User: How does a small helical protein hold on to a surface that mixes exposed greasy side chains, charges and open backbone? The target is a thioredoxin from Leptolyngbyaceae.

Target sequence: MQSAIDHKDFQQEVLQSAIPVVVHFWAPWCGLCRMIEPHLNSLAHEFGTGLKLVGINADDNLHLASNYQIRDLPTVLIFEQGKLLRRIDQLHRKEELPRLLKDALQPLAVES

Starting binder: SPKRRRVERALRRFFDYPRRNGMDMDLVRRVADSVLALIAREGPDSPQLEREANAKLFPKGARALFVMLANNVKDALRQ

Predicted structure:
Amino acid sequence: MQSAIDHKDFQQEVLQSAIPVVVHFWAPWCGLCRMIEPHLNSLAHEFGTGLKLVGINADDNLHLASNYQIRDLPTVLIFEQGKLLRRIDQLHRKEELPRLLKDALQPLAVES
Amino acid sequence: SPKRRRVERALRRFFDYPRRNGMDMDLVRRVADSVLALIAREGPDSPQLEREANAKLFPKGARALFVMLANNVKDALRQ
């Protein structure tokens, strides 16, 4: 995962970000979370400096998991301008993620 | 009742994931029992839910399960 933060860094790294942020909630016991990491990293690479990827360990960040009502893992949240725009959860297979990410991020190709 | 059925479906759905990942299902059941007991005593919006998850009543790894299960039950109750 590109960056791992805790709840006190969340304001600065996610909510105050000038570019869109993809937030990945994970935990060490979550095998599917590890399987989707390459897809998330590949996506971040494709966007270059136009997208920030942040990982959050749910076992170490219970306040964030509660605030964002995390119901399963992995959960991917997409923020823009400090606002939660999209939630991707209830994944059963890693192969579901690339299309869901592309669908969620297509609208963010916005003119300045 | 409709609420009971919604909660039962949410629990069944939730348990599929830890089972597929080989988690200790006895621990998962203890976490589920604790969450349900707390919600029955204090309601789904009780601030005690987060406090009990943080109080280290469960080993690391089980605390996120506590929060996630609580969120699933709350979501089912709000439907």

Reply: It has to cover the greasy groups while giving the polar ones partners. Here the binder's fourth helix lies across the site. Its L65 and M68 meet target W29, V67 meets target L62, and K60 and D75 pair with target D60 and R71. All structures and binding effects discussed here, however plausible, are computed rather than measured. Each round compares a binder variant with the template, the best design so far.

User: R51, in helix 3, has no lasting contact with the target. Is R51E predicted to harm or help the complex?

Reply: Neither; roughly neutral. Glutamate finds no partner either, which probably explains why reversing the charge matters little. The template stays.

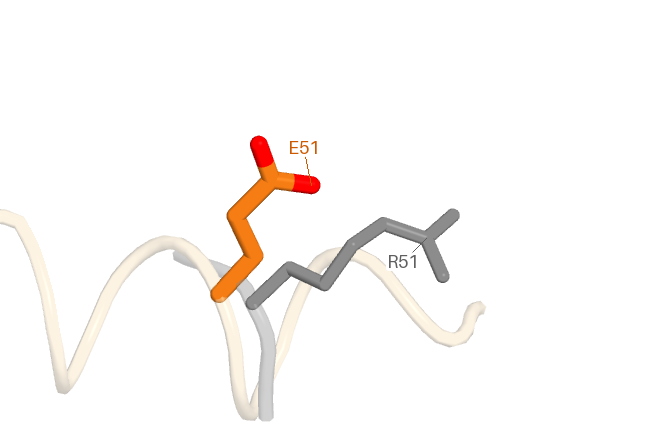
R51E, with no target residue near enough to draw; close-ups show old side chains in gray, new ones in orange and target residues in blue. Each close-up shows one of several predicted models, with close polar atoms joined by dashes; the discussion ignores those that don't recur across predictions.

User: K60, in helix 4, rests against target D59 and forms a salt bridge with D60. Rate K60E as positive, negative or null for predicted affinity.

Reply: Null, most likely, so K60 stays. E60 loses those contacts, but binder R63 takes over the salt bridge and hydrogen-bonds to the D59 backbone, apparently compensating.

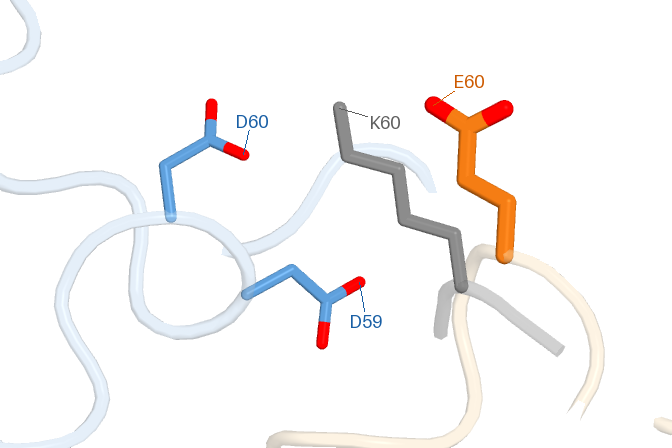
K60E beside target D59 and D60.

User: Loop residue M23 leans on target W29. Is the M23Q variant expected to bind less well than the template?

Reply: No, comparable binding is predicted. Glutamine, similar in length, lies against the ring too. It is not adopted.

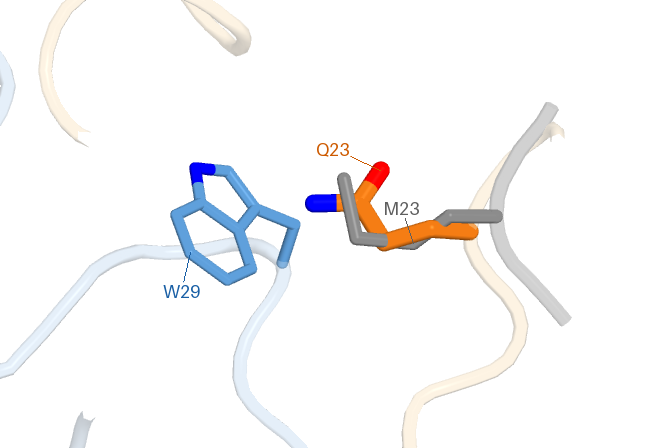
M23Q beside target W29.

User: R78, at the end of helix 4, grazes target Q69. Does R78V hurt or help in the model?

Reply: Neither. Valine has no steady contact, suggesting that the arginine contributes little. The template is unchanged.

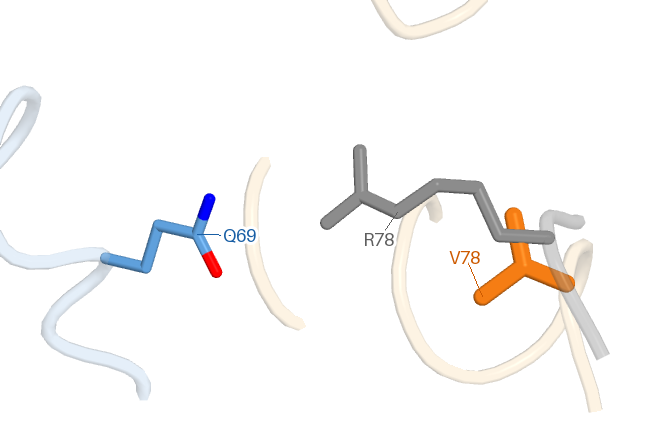
R78V beside target Q69.

User: G61, early in helix 4, just brushes target W29 and D59. How does G61S rate for predicted affinity?

Reply: Positive, most likely. Residue 61 now makes a backbone hydrogen bond to W29. Serine is less flexible than glycine and may settle the main chain into a suitable geometry. G61S enters the template.

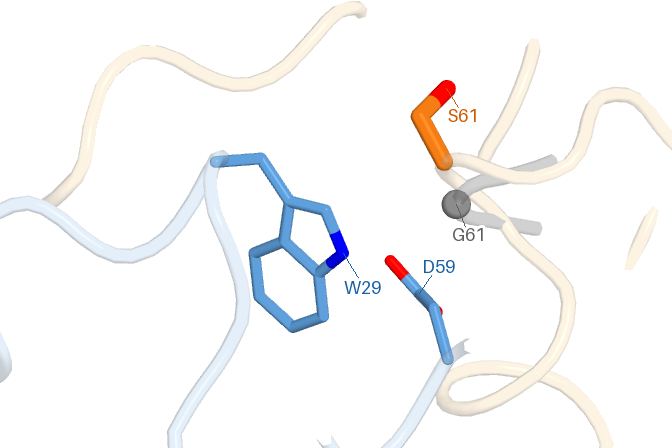
G61S beside target W29 and D59.

User: F14, in helix 1, only skims target R71. Should F14D be expected to bind less well?

Reply: Yes, weaker binding is predicted, and the variant cannot be placed reliably on the target. So slight a contact hardly explains this; perhaps the phenyl ring supports the binder's own core, where a charge would be costly. F14 stays.

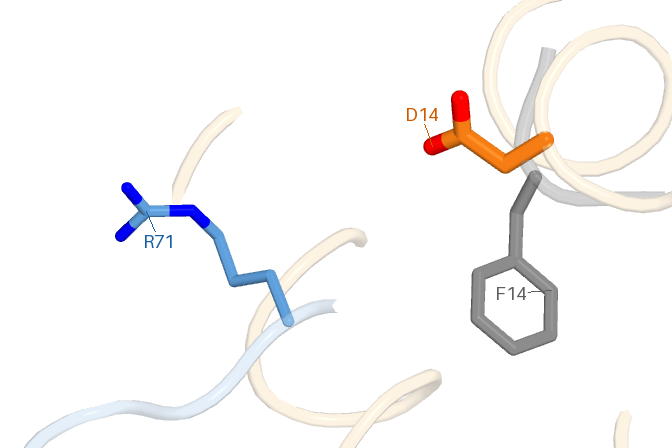
F14D beside target R71.

User: Back to M23, against target W29. Is M23R predicted to be harmful or helpful?

Reply: Helpful. Arginine keeps the contact, and binder N21 now reaches W29 as well. A flat, positive guanidinium group can interact favorably with an aromatic ring, which could be what methionine and glutamine lack. M23R is carried forward.

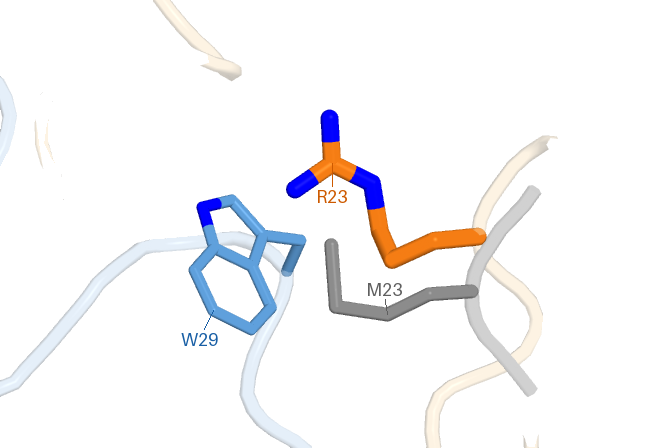
M23R beside target W29.

User: N54, in helix 3, lightly touches target L62. Positive, negative or null for N54A?

Reply: Positive, the prediction says. Alanine's own contact is just as slight, but binder R51 now lies against target L62, H63 and S66. A smaller, helix-favoring residue may let helix 3 sit closer. N54A joins the template.

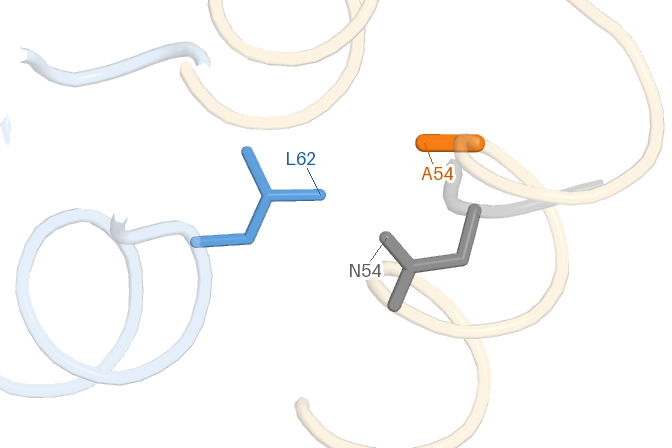
N54A beside target L62.

User: Neither P18 in helix 1 nor A70 in helix 4 has a steady target contact. Is P18A/A70Y predicted to bind less well than the template?

Reply: No; better binding is expected, and both are kept. Neither new residue engages the target, but the interface shifts. Binder Q48 meets target S66, while binder E52 meets L62 and hydrogen-bonds to the H63 backbone. Binder Y17 leaves target L73, R51 leaves L62, and N21 loses a hydrogen bond to the G31 backbone. The benefit seems indirect and cannot be assigned to either substitution.

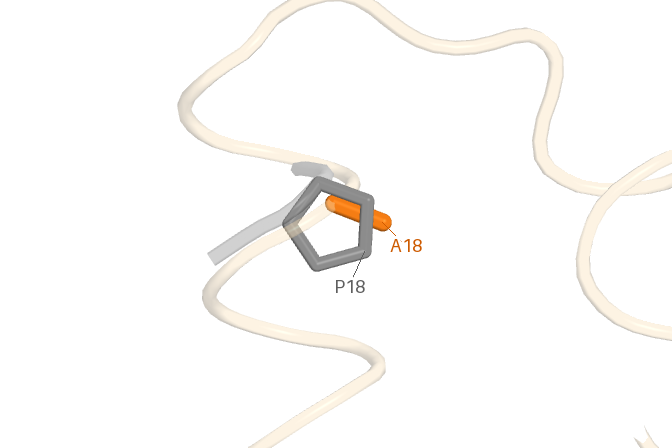
P18A, with no target residue near enough to draw.

User: A55, in helix 3, grazes target L62. Is A55K computed to harm or help?

Reply: Neither; roughly neutral. Lysine lies against L62, and binder E50 and R51 gain contacts, but Q48 and E52 lose theirs. It looks like an even trade, and A55 stays.

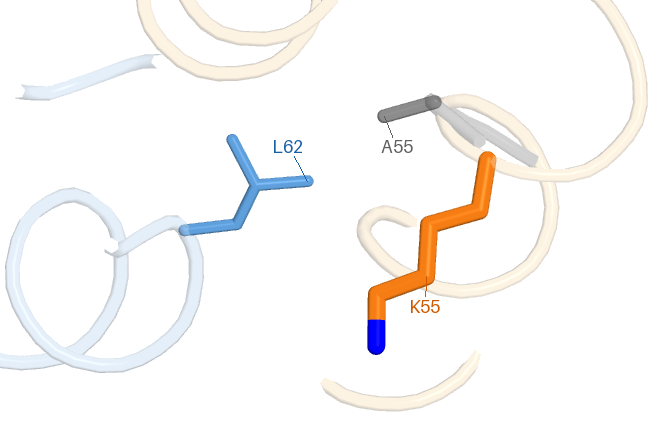
A55K beside target L62.

User: S61 makes that backbone hydrogen bond to target W29. Rate S61P for predicted affinity.

Reply: Null, most likely. Proline preserves the bond, supporting the idea that backbone shape matters more here than serine's hydroxyl. The template keeps serine.

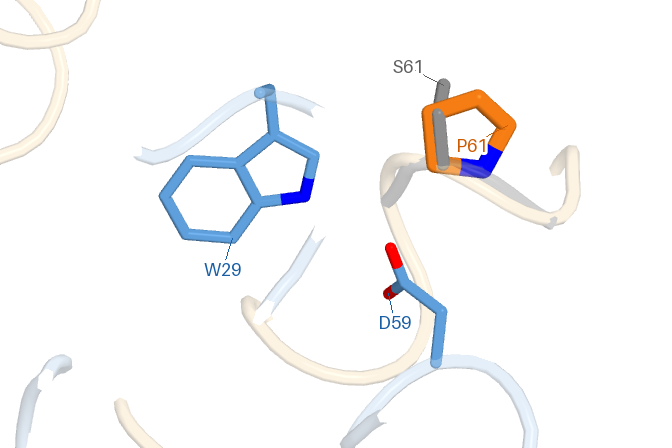
S61P beside target W29 and D59.

User: R20, in helix 1, brushes target H92. Is R20V expected to bind less well?

Reply: No, comparable binding is predicted. Valine gives up that marginal contact at no evident cost. R20 stays.

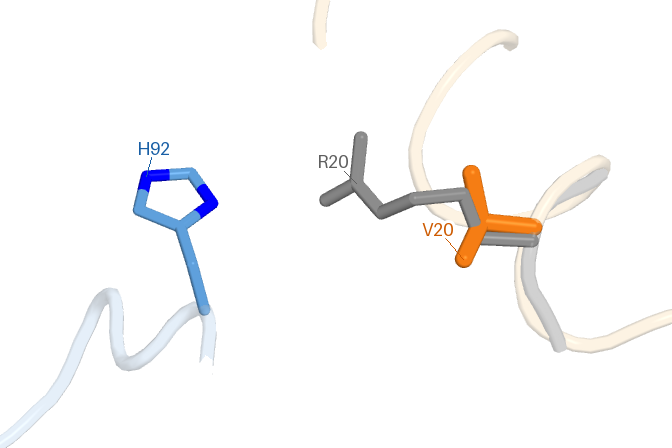
R20V beside target H92.

User: S61 bonds to target W29, and M68, in mid-helix 4, nestles among target W29, I70, R71, D72 and L73. Is S61M/M68N harmful or helpful?

Reply: It is predicted to be very harmful, and no trustworthy bound arrangement emerges. Short, polar asparagine would fill methionine's largely greasy niche poorly, but a bulky residue at 61 might also interfere. The two effects cannot be separated, and both substitutions are dropped.

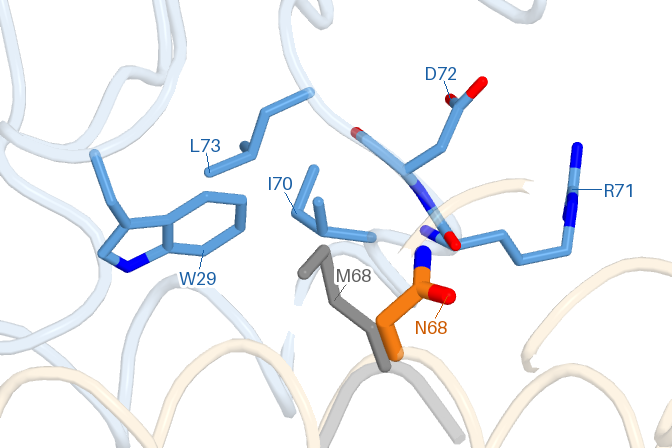
M68N, laid onto the earlier design's pose, with target W29, I70, R71, D72 and L73.

User: E52, in helix 3, touches target L62 and H63 and hydrogen-bonds to the H63 backbone. How does E52H rate?

Reply: Null for predicted affinity, so it is set aside. Histidine has no steady contact, and binder Q48 and K56 disengage too. Binder E50 moves onto L62 and H63, hydrogen-bonding to the latter, which may make up the loss.

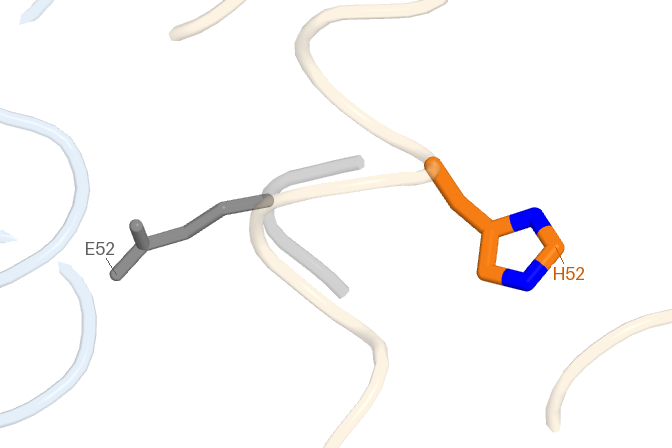
E52H, with the old binder laid onto the new pose and no target residue near enough to draw.

User: With E52V at that same spot, is the variant expected to bind less well?

Reply: No, it is predicted to bind about as well. Again residues 48, 52 and 56 let go while E50 covers target L62 and H63. Helix 3 seems to have alternative ways of sitting on this patch. E52 stays.

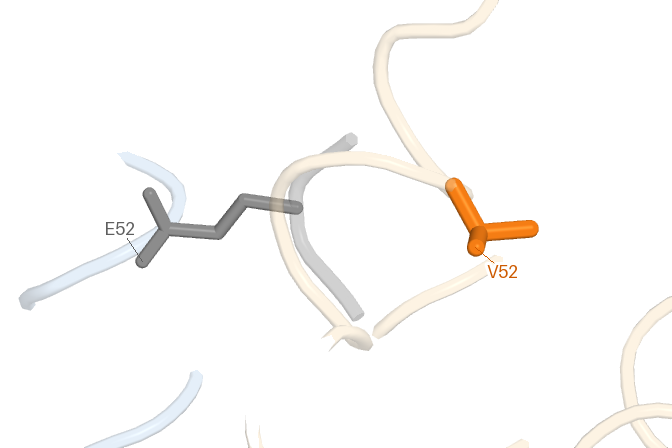
E52V, with the old binder laid onto the new pose and no target residue near enough to draw.

User: A62, in helix 4, skims target D59. Does A62L harm or help the modelled complex?

Reply: Neither. Leucine only skims D59 too, so its extra bulk apparently covers nothing useful. The template is unchanged.

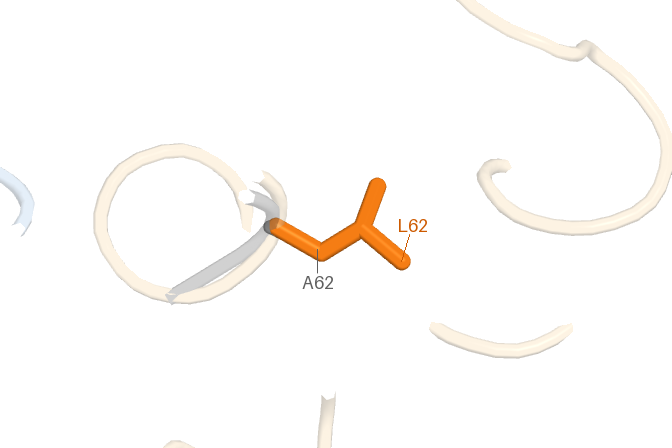
A62L, with no target residue near enough to draw.

User: R23 lies against target W29, and D75, in helix 4, forms a salt bridge with target R71. Rate R23Y/D75E.

Reply: Strongly negative in the prediction, and both are discarded. Tyrosine touches W29 and even hydrogen-bonds to it, but lacks arginine's charge. E75 only grazes R71, so keeping an acid does not preserve the salt bridge. Either change could be responsible.

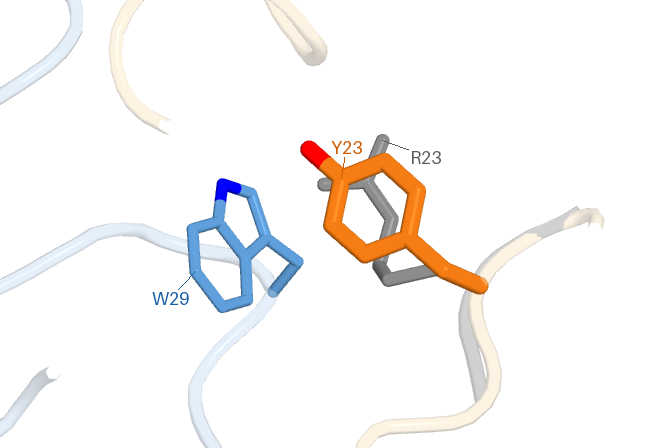
R23Y beside target W29.

User: R20 brushes target H92, and R63, in helix 4, rests on target L62. Should R20N/R63E be expected to bind less well than the template?

Reply: Yes, weaker binding is predicted, so neither is kept. N20 has no steady contact, E63 still touches L62, and binder E52 loses its hydrogen bond to the target H63 backbone. Since valine is tolerated at 20, I suspect the new acid near target D59 and D60. That is uncertain, as R63E is not tested alone and K60E is tolerated nearby.

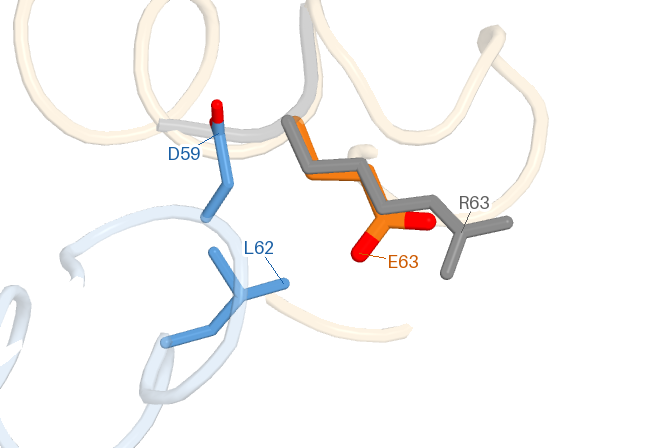
R63E beside target D59 and L62.

User: R23M swaps the arginine against target W29 back to methionine. Harmful or helpful?

Reply: Very harmful, by the prediction, so R23 stays. Methionine still touches W29, but binder L65 slips off the ring and E52 loses its bond to the target H63 backbone. Arginine seems to help seat the wider interface in a way that greasy contact alone does not.

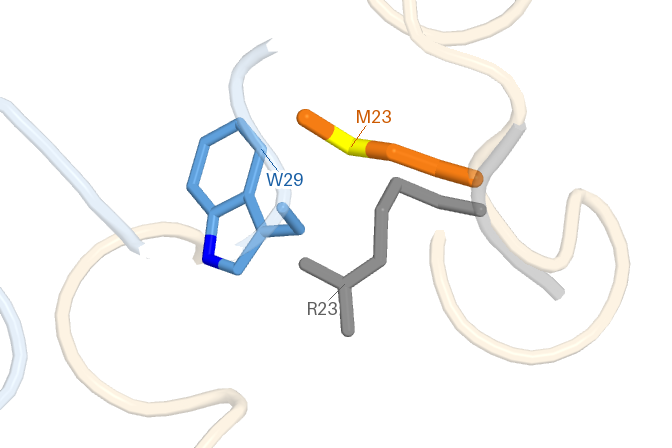
R23M beside target W29.

User: Which design comes out best, and what does this target want?

Reply: The best carries P18A/M23R/N54A/G61S/A70Y and is predicted to bind far better than the start, with a confidently modelled interface.

Final binder: SPKRRRVERALRRFFDYARRNGRDMDLVRRVADSVLALIAREGPDSPQLEREAAAKLFPKSARALFVMLYNNVKDALRQ

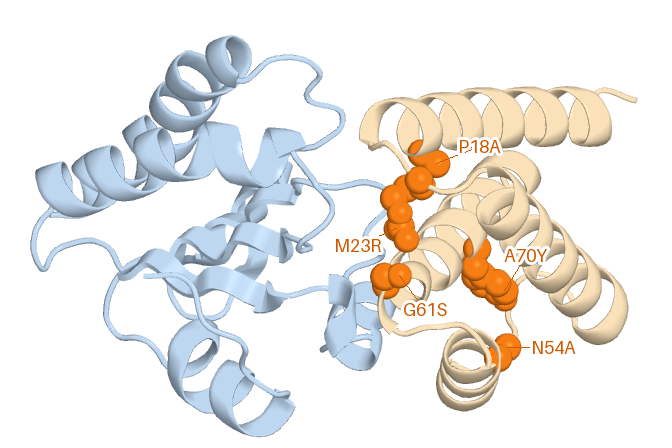
The final complex, with the target in pale blue, the binder in pale orange and side chains that differ from the start as orange spheres.

The predictions favor surrounding target W29 with binder Y17, N21, L65, M68 and, most clearly, arginine at 23. Serine or proline at 61 supports a backbone hydrogen bond to the same tryptophan.

Helix 4 carries most of the remaining interface, though few of its positions are tested singly. Small A64 fits against target A58 and D59, and nonpolar V67 covers L62. Binder N71 and N72 hydrogen-bond to the backbone of target I70 and R71. Aspartate at 75 pairs with target R71, and a basic residue at 60 or 63 with D60. In helix 3, alanine is favored over asparagine at 54, while the contacts with target L62 and H63 appear interchangeable.

The predictions argue against aspartate at 14 and methionine at 23, and against the pairs S61M/M68N, R23Y/D75E and R20N/R63E. They also favor looking beyond direct contacts, since substitutions that hardly reach the target can change how the whole binder sits.